# Nanobody replacements against a Spirosomataceae NUDIX hydrolase

Target, a NUDIX hydrolase from Spirosomataceae: MYGGRIRLRVCGLLWREDKILLLRHSGIGEDGIFWNCPGGGVEEGESIVQALTREFKEETKLEIQVQELYHWDEVIYGKLHGVELYFKVSASNFAAQLGKDPEGNILTELRWFTKEEIHQLPKGHCPPFLRGLC

Starting nanobody, the first reference (numbered sequentially): QVQLVESGGGLVQAGGSLRLSCAASGIIDDIIHMGWYRQAPGKERELVAGIPLETGSTYYADSVKGRFTISRDNAKNTVYLQMNSLKPEDTAVYYCAAADWHRRRLDYWGQGTQVTVSS

Predicted complex (target, then binder):
């Protein structure tokens, strides 16, 4: 019997010149390290834009505007079915600061990456599509 | 609604072995990662070992590499920590933790099981 709920996450690609803002999520990923764009799960009653704006501000303290969809990813494993949407976003202020959640996060780090730096990340340390950014 | 229950802790002499178990129950379909953490008296909680459920590629803190092994039994929704060559420095409360897809952070924790290694 399929237990079937599809889960939705939304993330934002914020470029500052040739760099993109990523967050490190410790305690998940291949070696307990996973870099991804700021974002999070869409909550009940929340639009995609509301969710991404809320999550981006919670995690980075930046106000953003959500632009076009850039990429999507899908995970199907066992009974898990997840979809993650990646939107281009813009901001008038790039002074990102790590949002804190000492109870829920073991370690989170915020960093601006060039395409070359992303390409140097070990396999499984970021979503694969980031390694192909142009 | 995920519940994690640890078992297998206890008192053991240095050089001995213990095997910890963590059984997951509830709404577990969205769990993507499980791991073991420990907290010694007067110290911060630290990673011991982890396993991403999609790939199964285990990883360990440097202090336990070669001595501890994390594994899982998908049929029982259980992860294990085999602890060999135990040292007094391994004395701690050991916690099982899990992350789900939606939040991608360790939101689920067990109540912990005490491991005490005597000299």
């Amino acid at each position: 019997m399929y237990g079937g709920r599809i889960r939705l996450r939304v993330c934002g690609l914020l470029w500052r010149e040739d760099k993109i803002l990523l967050l490190r999520h410790s305690g998940i990923g291949e070696d307990g390290i996973f870099w991804n764009c700021p974002g999070g799960g869409v909550e009940e009653g929340e639009s995609i834009v509301q969710a991404l704006t809320r999550e981006f501000k919670e995690e980075t303290k930046l106000e953003i505007q959500v632009q076009e969809l850039y990429h999507w990813d899908e995970v199907i494993y066992g009974k898990l079915h997840g979809v993650e949407l990646y939107f281009k976003v813009s901001a008038s202020n790039f002074a990102a600061q790590l949002g804190k959640d000492p109870e829920g996060n073991i370690l989170t780090e915020l960093r601006w990456f060039t395409k070359e730096e992303i390409h140097q990340l070990p396999k499984g340390h970021c979503p694969p599509f980031l390694r192909g950014l142009c | 609604q995920v519940q994690l229950v640890e078992s297998g802790g206890g008192l053991v002499q240095a050089g001995g072995s213990l095997r910890l178990s963590c059984a997951a129950s509830g709404i577990i379909d969205d769990i993507i990662h499980m791991g073991w953490y420990r907290q010694a008296p007067g110290k911060e909680r630290e990673l011991v070992a982890g396993i991403p459920l999609e790939t199964g590629s285990t990883y360990y803190a440097d202090s336990v590499k070669g001595r501890f092994t994390i594994s899982r039994d998908n049929a029982k929704n259980t992860v294990y920590l085999q602890m060999n060559s135990l040292k007094p420095e391994d004395t701690a409360v050991y916690y099982c933790a899990a992350a789900d897809w939606h939040r991608r952070r360790l939101d689920y924790w067990g109540q912990g099981t005490q491991v005490t290694v005597s000299s």

All structures and binding effects here are computed predictions, not laboratory measurements.

## p.Leu53Glu/p.Tyr59Asn

Problem: In the nanobody's CDR2, Leu53 hydrogen-bonds through its backbone to target Tyr77, and Tyr59 rests against target Asp31 and Gly32. What happens with glutamate at 53 and asparagine at 59?

Solution: Predicted binding is essentially unchanged, so the reference stays. Glu53 only grazes Tyr77, while Asn59 keeps the tyrosine's partners. Nanobody Thr55 loses its hydrogen bond to target Glu30, but Ser57 gains one to the target backbone, so losses and gains may cancel.

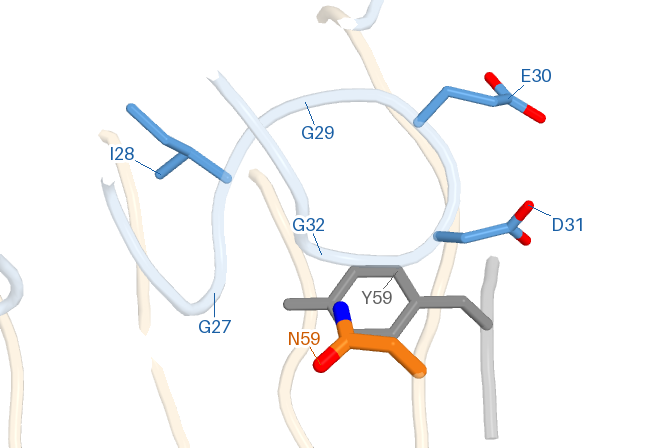
The p.Tyr59Asn replacement beside target Asp31 and Gly32, with the old side chain gray, the new one orange and target residues blue. Here and below, any dashes link polar atoms that lie close in one sampled model; only those that persist from model to model count as bonds in the text.

## p.Pro52Thr/p.His102Tyr

Problem: Pro52 in CDR2 brushes target Gly29 and Glu30. His102 in CDR3 hydrogen-bonds to target Arg9, Gly41 and Glu43. How do threonine and tyrosine compare?

Solution: The candidate ranks level with the reference and is set aside. Thr52 bonds to the target's Gly29 backbone. Tyr102 retains the Arg9 bond and trades the others for one to the target's Val42 backbone, plausibly an even exchange.

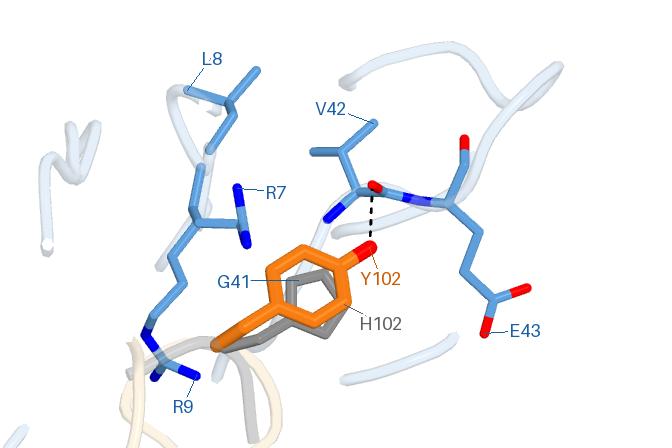
The p.His102Tyr replacement with target Arg7, Arg9, Gly41, Val42 and Glu43.

## p.Asp30Tyr

Problem: Asp30 in CDR1 forms a salt bridge with target Arg7. What does an uncharged aromatic side chain do here?

Solution: The calculation shows no clear preference, and Asp30 stays. Tyr30 lies against target Arg7 and Leu80 and hydrogen-bonds to the backbone of Arg5 and His81. These contacts may offset the lost salt bridge and the bonds that nanobody His102 loses to target Gly41 and Glu43.

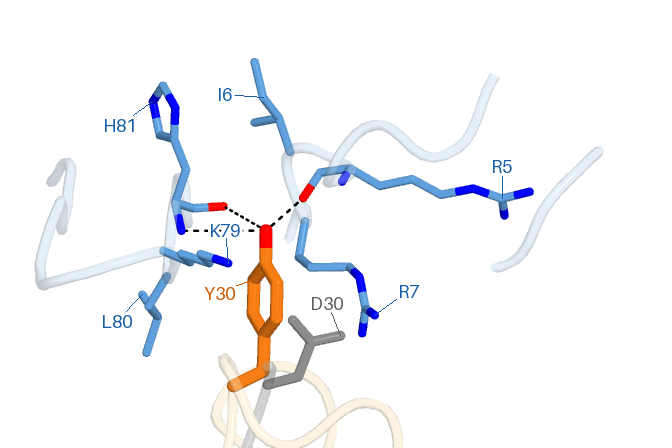
The p.Asp30Tyr replacement among target Arg5, Arg7, Leu80 and His81.

## p.Tyr59Ala/p.Arg105Thr

Problem: Tyr59 in CDR2 covers target Asp31 and Gly32, and Arg105 in CDR3 pairs with target Asp101. How does a candidate with alanine and threonine fare?

Solution: It is strongly disfavored by the calculation and dropped. No reliable bound arrangement emerges, so new contacts cannot be read. Alanine offers little surface and threonine cannot form a salt bridge; either or both could be responsible.

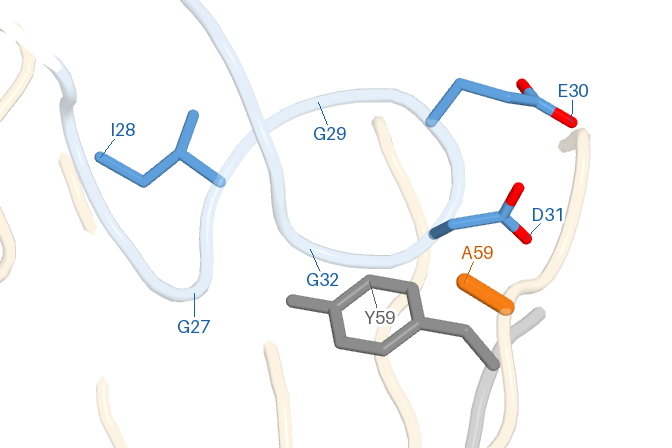
The site of p.Tyr59Ala, with target residues Gly27 through Gly32.

## p.Trp101Phe

Problem: Trp101 in CDR3 lies against target Arg7, Arg9, Val75, Leu80, Gly82, Val83 and Glu84. What follows from a smaller aromatic ring?

Solution: Predicted binding is stronger, and this candidate becomes the reference. Phe101 keeps the contacts except those with Val83 and Glu84. The compact ring probably fits more comfortably among the target's nonpolar side chains and arginine stems, although the contacts alone do not explain the gain.

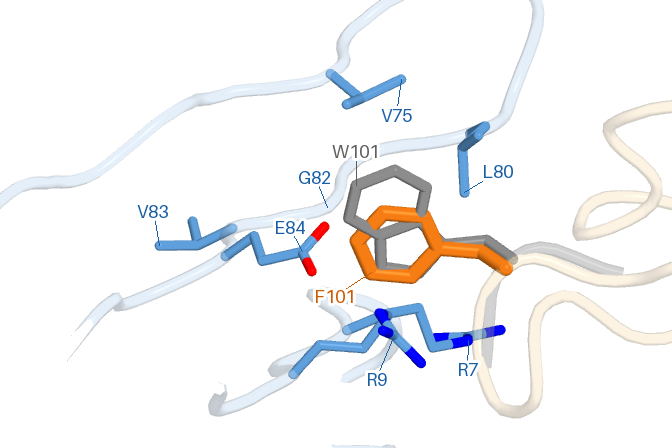
The p.Trp101Phe replacement amid target Arg7, Arg9, Val75, Leu80 and Gly82.

## p.Asp29Trp

Problem: Asp29 in CDR1 touches target Lys79. What is the effect of a bulky tryptophan?

Solution: The ranking hardly moves, and the Phe101 reference stands. Trp29 leans on target Tyr2 and Arg5 instead, and nanobody Arg104 picks up target Phe34. This part of the interface seems to accept bulk without rewarding it.

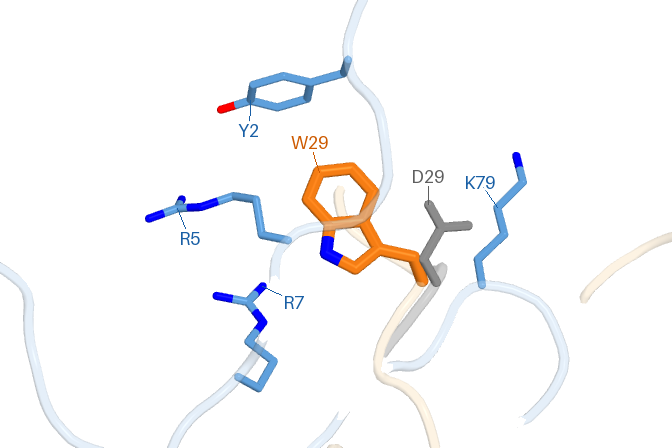
The p.Asp29Trp replacement near target Tyr2, Arg5 and Lys79.

## p.Ile27Val

Problem: Ile27 in CDR1 makes only glancing contact with target Arg5. Does shortening it to valine matter?

Solution: Predicted binding stays about the same, as the calculation ranks it alongside the retained reference. Val27 has no persistent target partner, which suggests that the original contact contributes little.

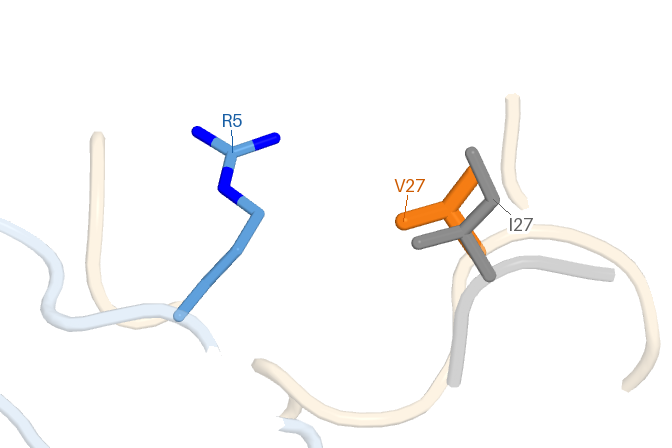
The p.Ile27Val replacement and target Arg5.

## p.Pro52Ala

Problem: In the reference, Pro52 of CDR2 sits against target Glu30. How does alanine compare?

Solution: This candidate is a poorer predicted binder and is not kept. Ala52 makes no lasting target contact, and nanobody Thr55 loses its hydrogen bond to Glu30, although Tyr59 gains one to target Gly27. Proline's ring may supply both contact surface and a useful loop shape.

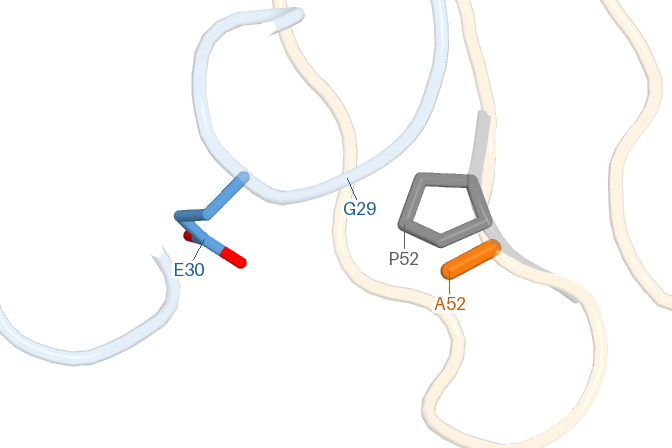
The p.Pro52Ala replacement beside target Gly29 and Glu30.

## p.Pro52Gln

Problem: What if the same proline, next to target Glu30, becomes a longer, polar glutamine?

Solution: The candidate ranks lower, so Pro52 remains. Gln52 touches target Gly29 and bonds to its backbone, while the nanobody's Thr55 bond to Glu30 again disappears. Yet the Thr52 candidate shows both features without a penalty, albeit alongside another replacement. Compact shape may therefore matter more here than either hydrogen bond.

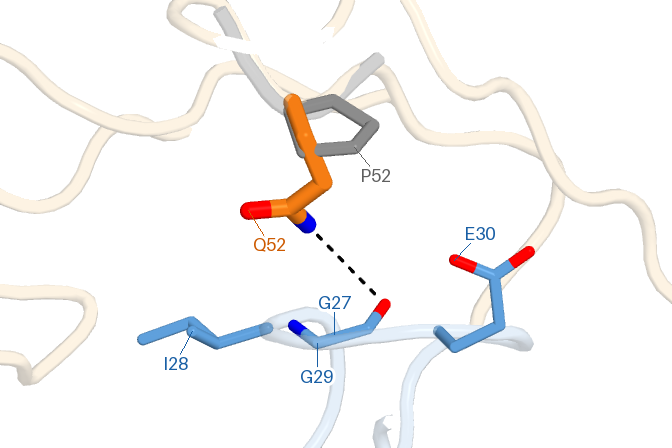
The p.Pro52Gln replacement with target Gly27, Ile28, Gly29 and Glu30.

## p.Phe101Trp/p.Arg104Val

Problem: In CDR3, Phe101 occupies the target patch around Val75 and Leu80. Arg104 forms a salt bridge with target Glu84, bonds through its backbone to His25 and lies against the like-charged Arg9. What do tryptophan and valine bring?

Solution: Predicted binding is weaker, and neither replacement is carried forward. Trp101 gains target Leu8 and Val83 but loses Val75. Val104 keeps the His25 bond and touches Arg9 and Ile28, trading away the salt bridge along with the repulsion. Tryptophan alone already ranks below phenylalanine, so valine's share is uncertain.

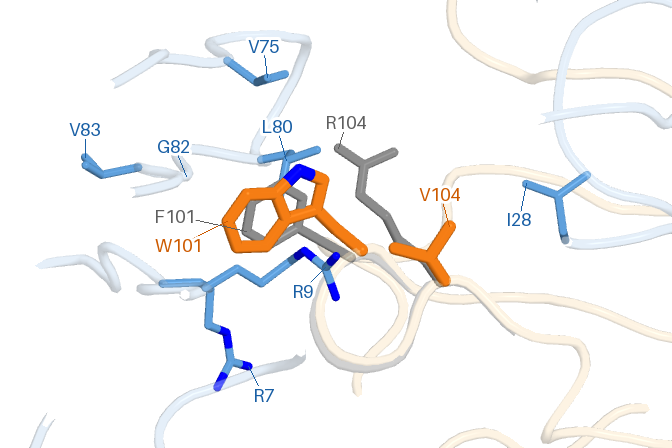
The p.Phe101Trp/p.Arg104Val replacements with target Arg7, Arg9, Ile28, Val75 and Leu80.

## p.Ile32Tyr/p.Leu106Ile

Problem: Ile32 in CDR1 skims target Tyr77 and Leu80, while Leu106 in CDR3 meets target Gly27 and Ile106. How do tyrosine at 32 and isoleucine at 106 fare?

Solution: The pair ranks far lower and is discarded. Tyr32 only grazes target Ile28 and Leu80, and the new isoleucine keeps leucine's partners, so the contacts do not account for the drop. Added bulk or altered branching might distort a loop, but neither replacement is tested alone.

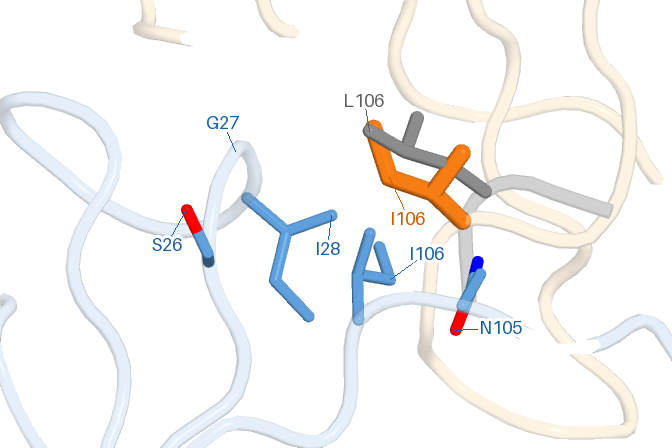
The p.Leu106Ile replacement near target Gly27, Ile28 and Ile106.

## p.Thr55Glu

Problem: Thr55 in CDR2 touches and hydrogen-bonds to target Glu30. What happens when it becomes glutamate?

Solution: Predicted binding is much weaker, and Thr55 is retained. Glu55 has no contact with Glu30 and only brushes target Tyr77. Other candidates lose this hydrogen bond at no clear cost, so repulsion between the two carboxylates is the likelier explanation.

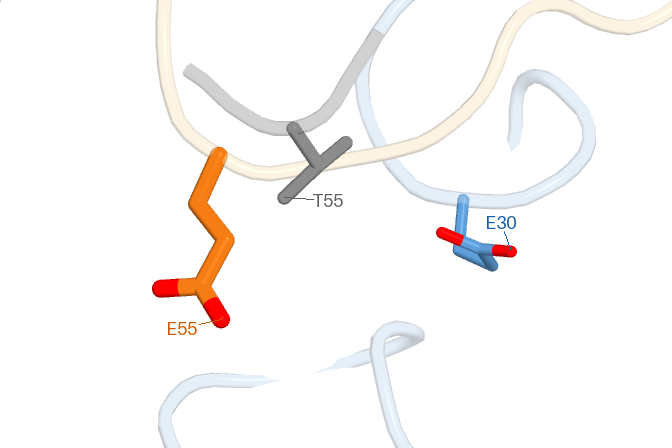
The p.Thr55Glu replacement and target Glu30.

## p.Asp29Gly

Problem: Asp29 in CDR1 lies against target Lys79. What comes of removing its side chain?

Solution: The calculation neither favors nor disfavors the candidate, leaving the reference in place. Gly29 of the nanobody has only faint contact with target Lys79 and Leu80. With tryptophan and glycine both tolerated, this side chain appears to carry little of the interface.

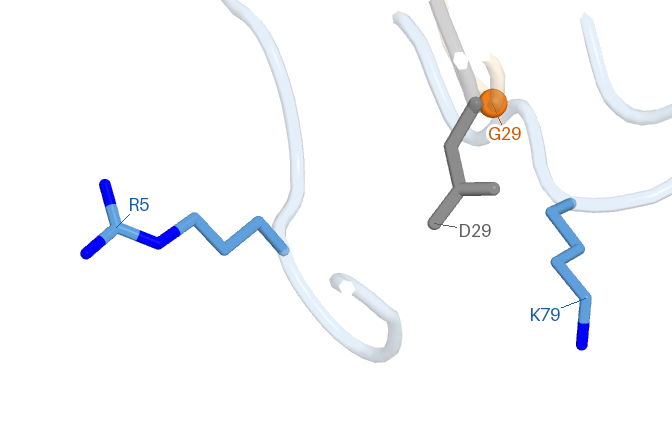
The p.Asp29Gly replacement with target Arg5 and Lys79.

## p.His33Gln/p.Leu106Pro

Problem: His33 in CDR1 bonds to the target's Gly27 backbone and touches Ile28. Leu106 in CDR3 contacts target Gly27 and Ile106. What is the result with glutamine and proline?

Solution: The candidate is a better predicted binder and becomes the reference, keeping Phe101. Gln33 bonds to the target backbone at both Gly27 and Gly29, and Pro106 settles against Ile28. In the framework, Tyr37 gains a bond to target Ser26 and contact with Leu107, and Glu44 reaches target Ile106, although CDR3 Arg104 loses its bond to target His25.

Glutamine's flexible amide plausibly suits the exposed backbone of this glycine-rich loop, and proline may stiffen CDR3. The credit belongs to the pair.

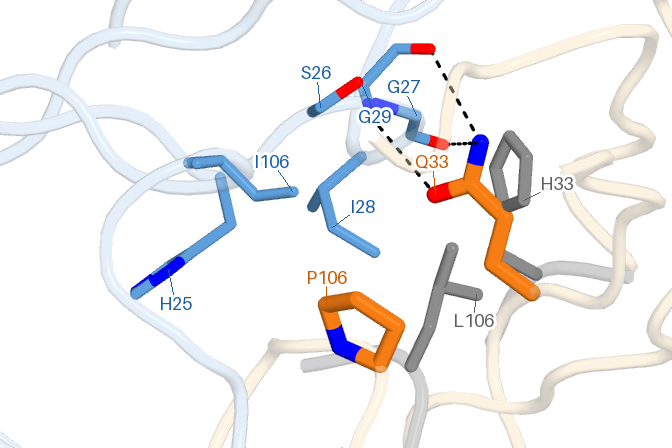
The p.His33Gln/p.Leu106Pro replacements along target Ser26, Gly27, Ile28 and Gly29.

## p.Glu54Leu

Problem: Glu54 in CDR2 rests on target Tyr77. How does a nonpolar leucine compare?

Solution: Predicted binding is much the same, so the reference is unchanged. Leu54 rests on the same ring, suggesting that the contact relies on side-chain carbon atoms more than on charge.

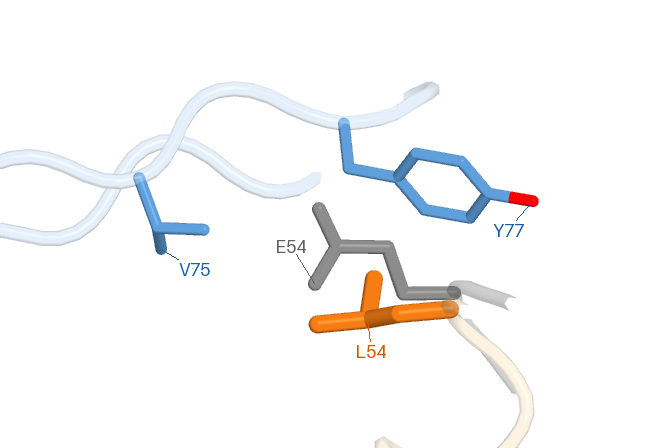
The p.Glu54Leu replacement beside target Val75 and Tyr77.

## p.Arg104Gly

Problem: Arg104 in CDR3 lies alongside target Arg9 and forms a salt bridge with Glu84. What does glycine do in its place?

Solution: The calculation heavily disfavors it, and Arg104 stays. The complex cannot be modelled with confidence. Glycine removes the repulsion with Arg9, but also the salt bridge and side-chain packing, and it may loosen CDR3. The milder decline of the Val104 candidate, which still contacts Arg9, fits this reading.

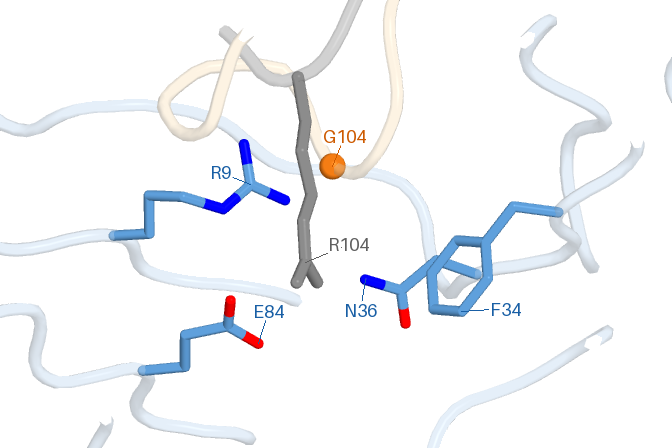
The site of p.Arg104Gly, with target Arg9, Phe34, Asn36 and Glu84.

## The resulting design: p.His33Gln/p.Trp101Phe/p.Leu106Pro

The best design overall ranks higher than the starting nanobody, and its interface is predicted with moderate confidence.

Final sequence: QVQLVESGGGLVQAGGSLRLSCAASGIIDDIIQMGWYRQAPGKERELVAGIPLETGSTYYADSVKGRFTISRDNAKNTVYLQMNSLKPEDTAVYYCAAADFHRRRPDYWGQGTQVTVSS

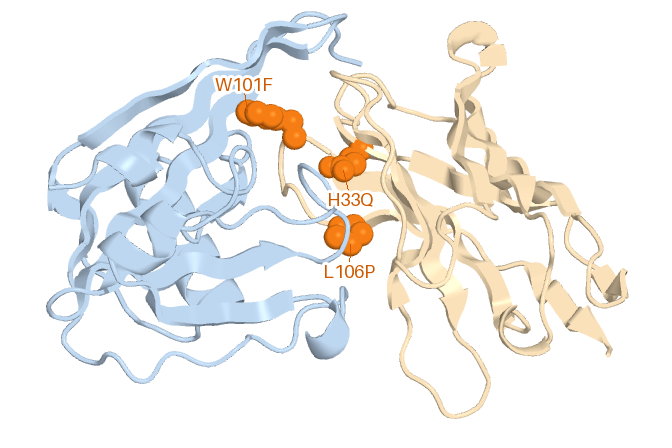
The whole final complex, with the target pale blue, the nanobody pale orange and the side chains that differ from the start as orange spheres.

## What the predictions favor

CDR3 carries much of the modelled interface. The predictions favor phenylalanine over tryptophan at nanobody position 101, facing target Arg7, Arg9, Val75 and Leu80. Position 102 bonds through its backbone to target Arg9 and may accept histidine or tyrosine. Arg104 and Arg105 supply positive partners for target Glu84 and Asp101, although only the role of Arg104 is tested alone.

Along the target's loop from Ser26 to Gly32, the predictions favor Gln33 together with Pro106, supported by the nanobody's Tyr37 and Tyr59, and they favor keeping Pro52 and the small, neutral Thr55. Nanobody positions 27, 29, 30 and 54 tolerate the replacements tried.

The changes to avoid, by these predictions, are glutamate at 55 near target Glu30, glycine at 104, alanine or glutamine at 52, and the combinations p.Tyr59Ala/p.Arg105Thr, p.Ile32Tyr/p.Leu106Ile and p.Phe101Trp/p.Arg104Val.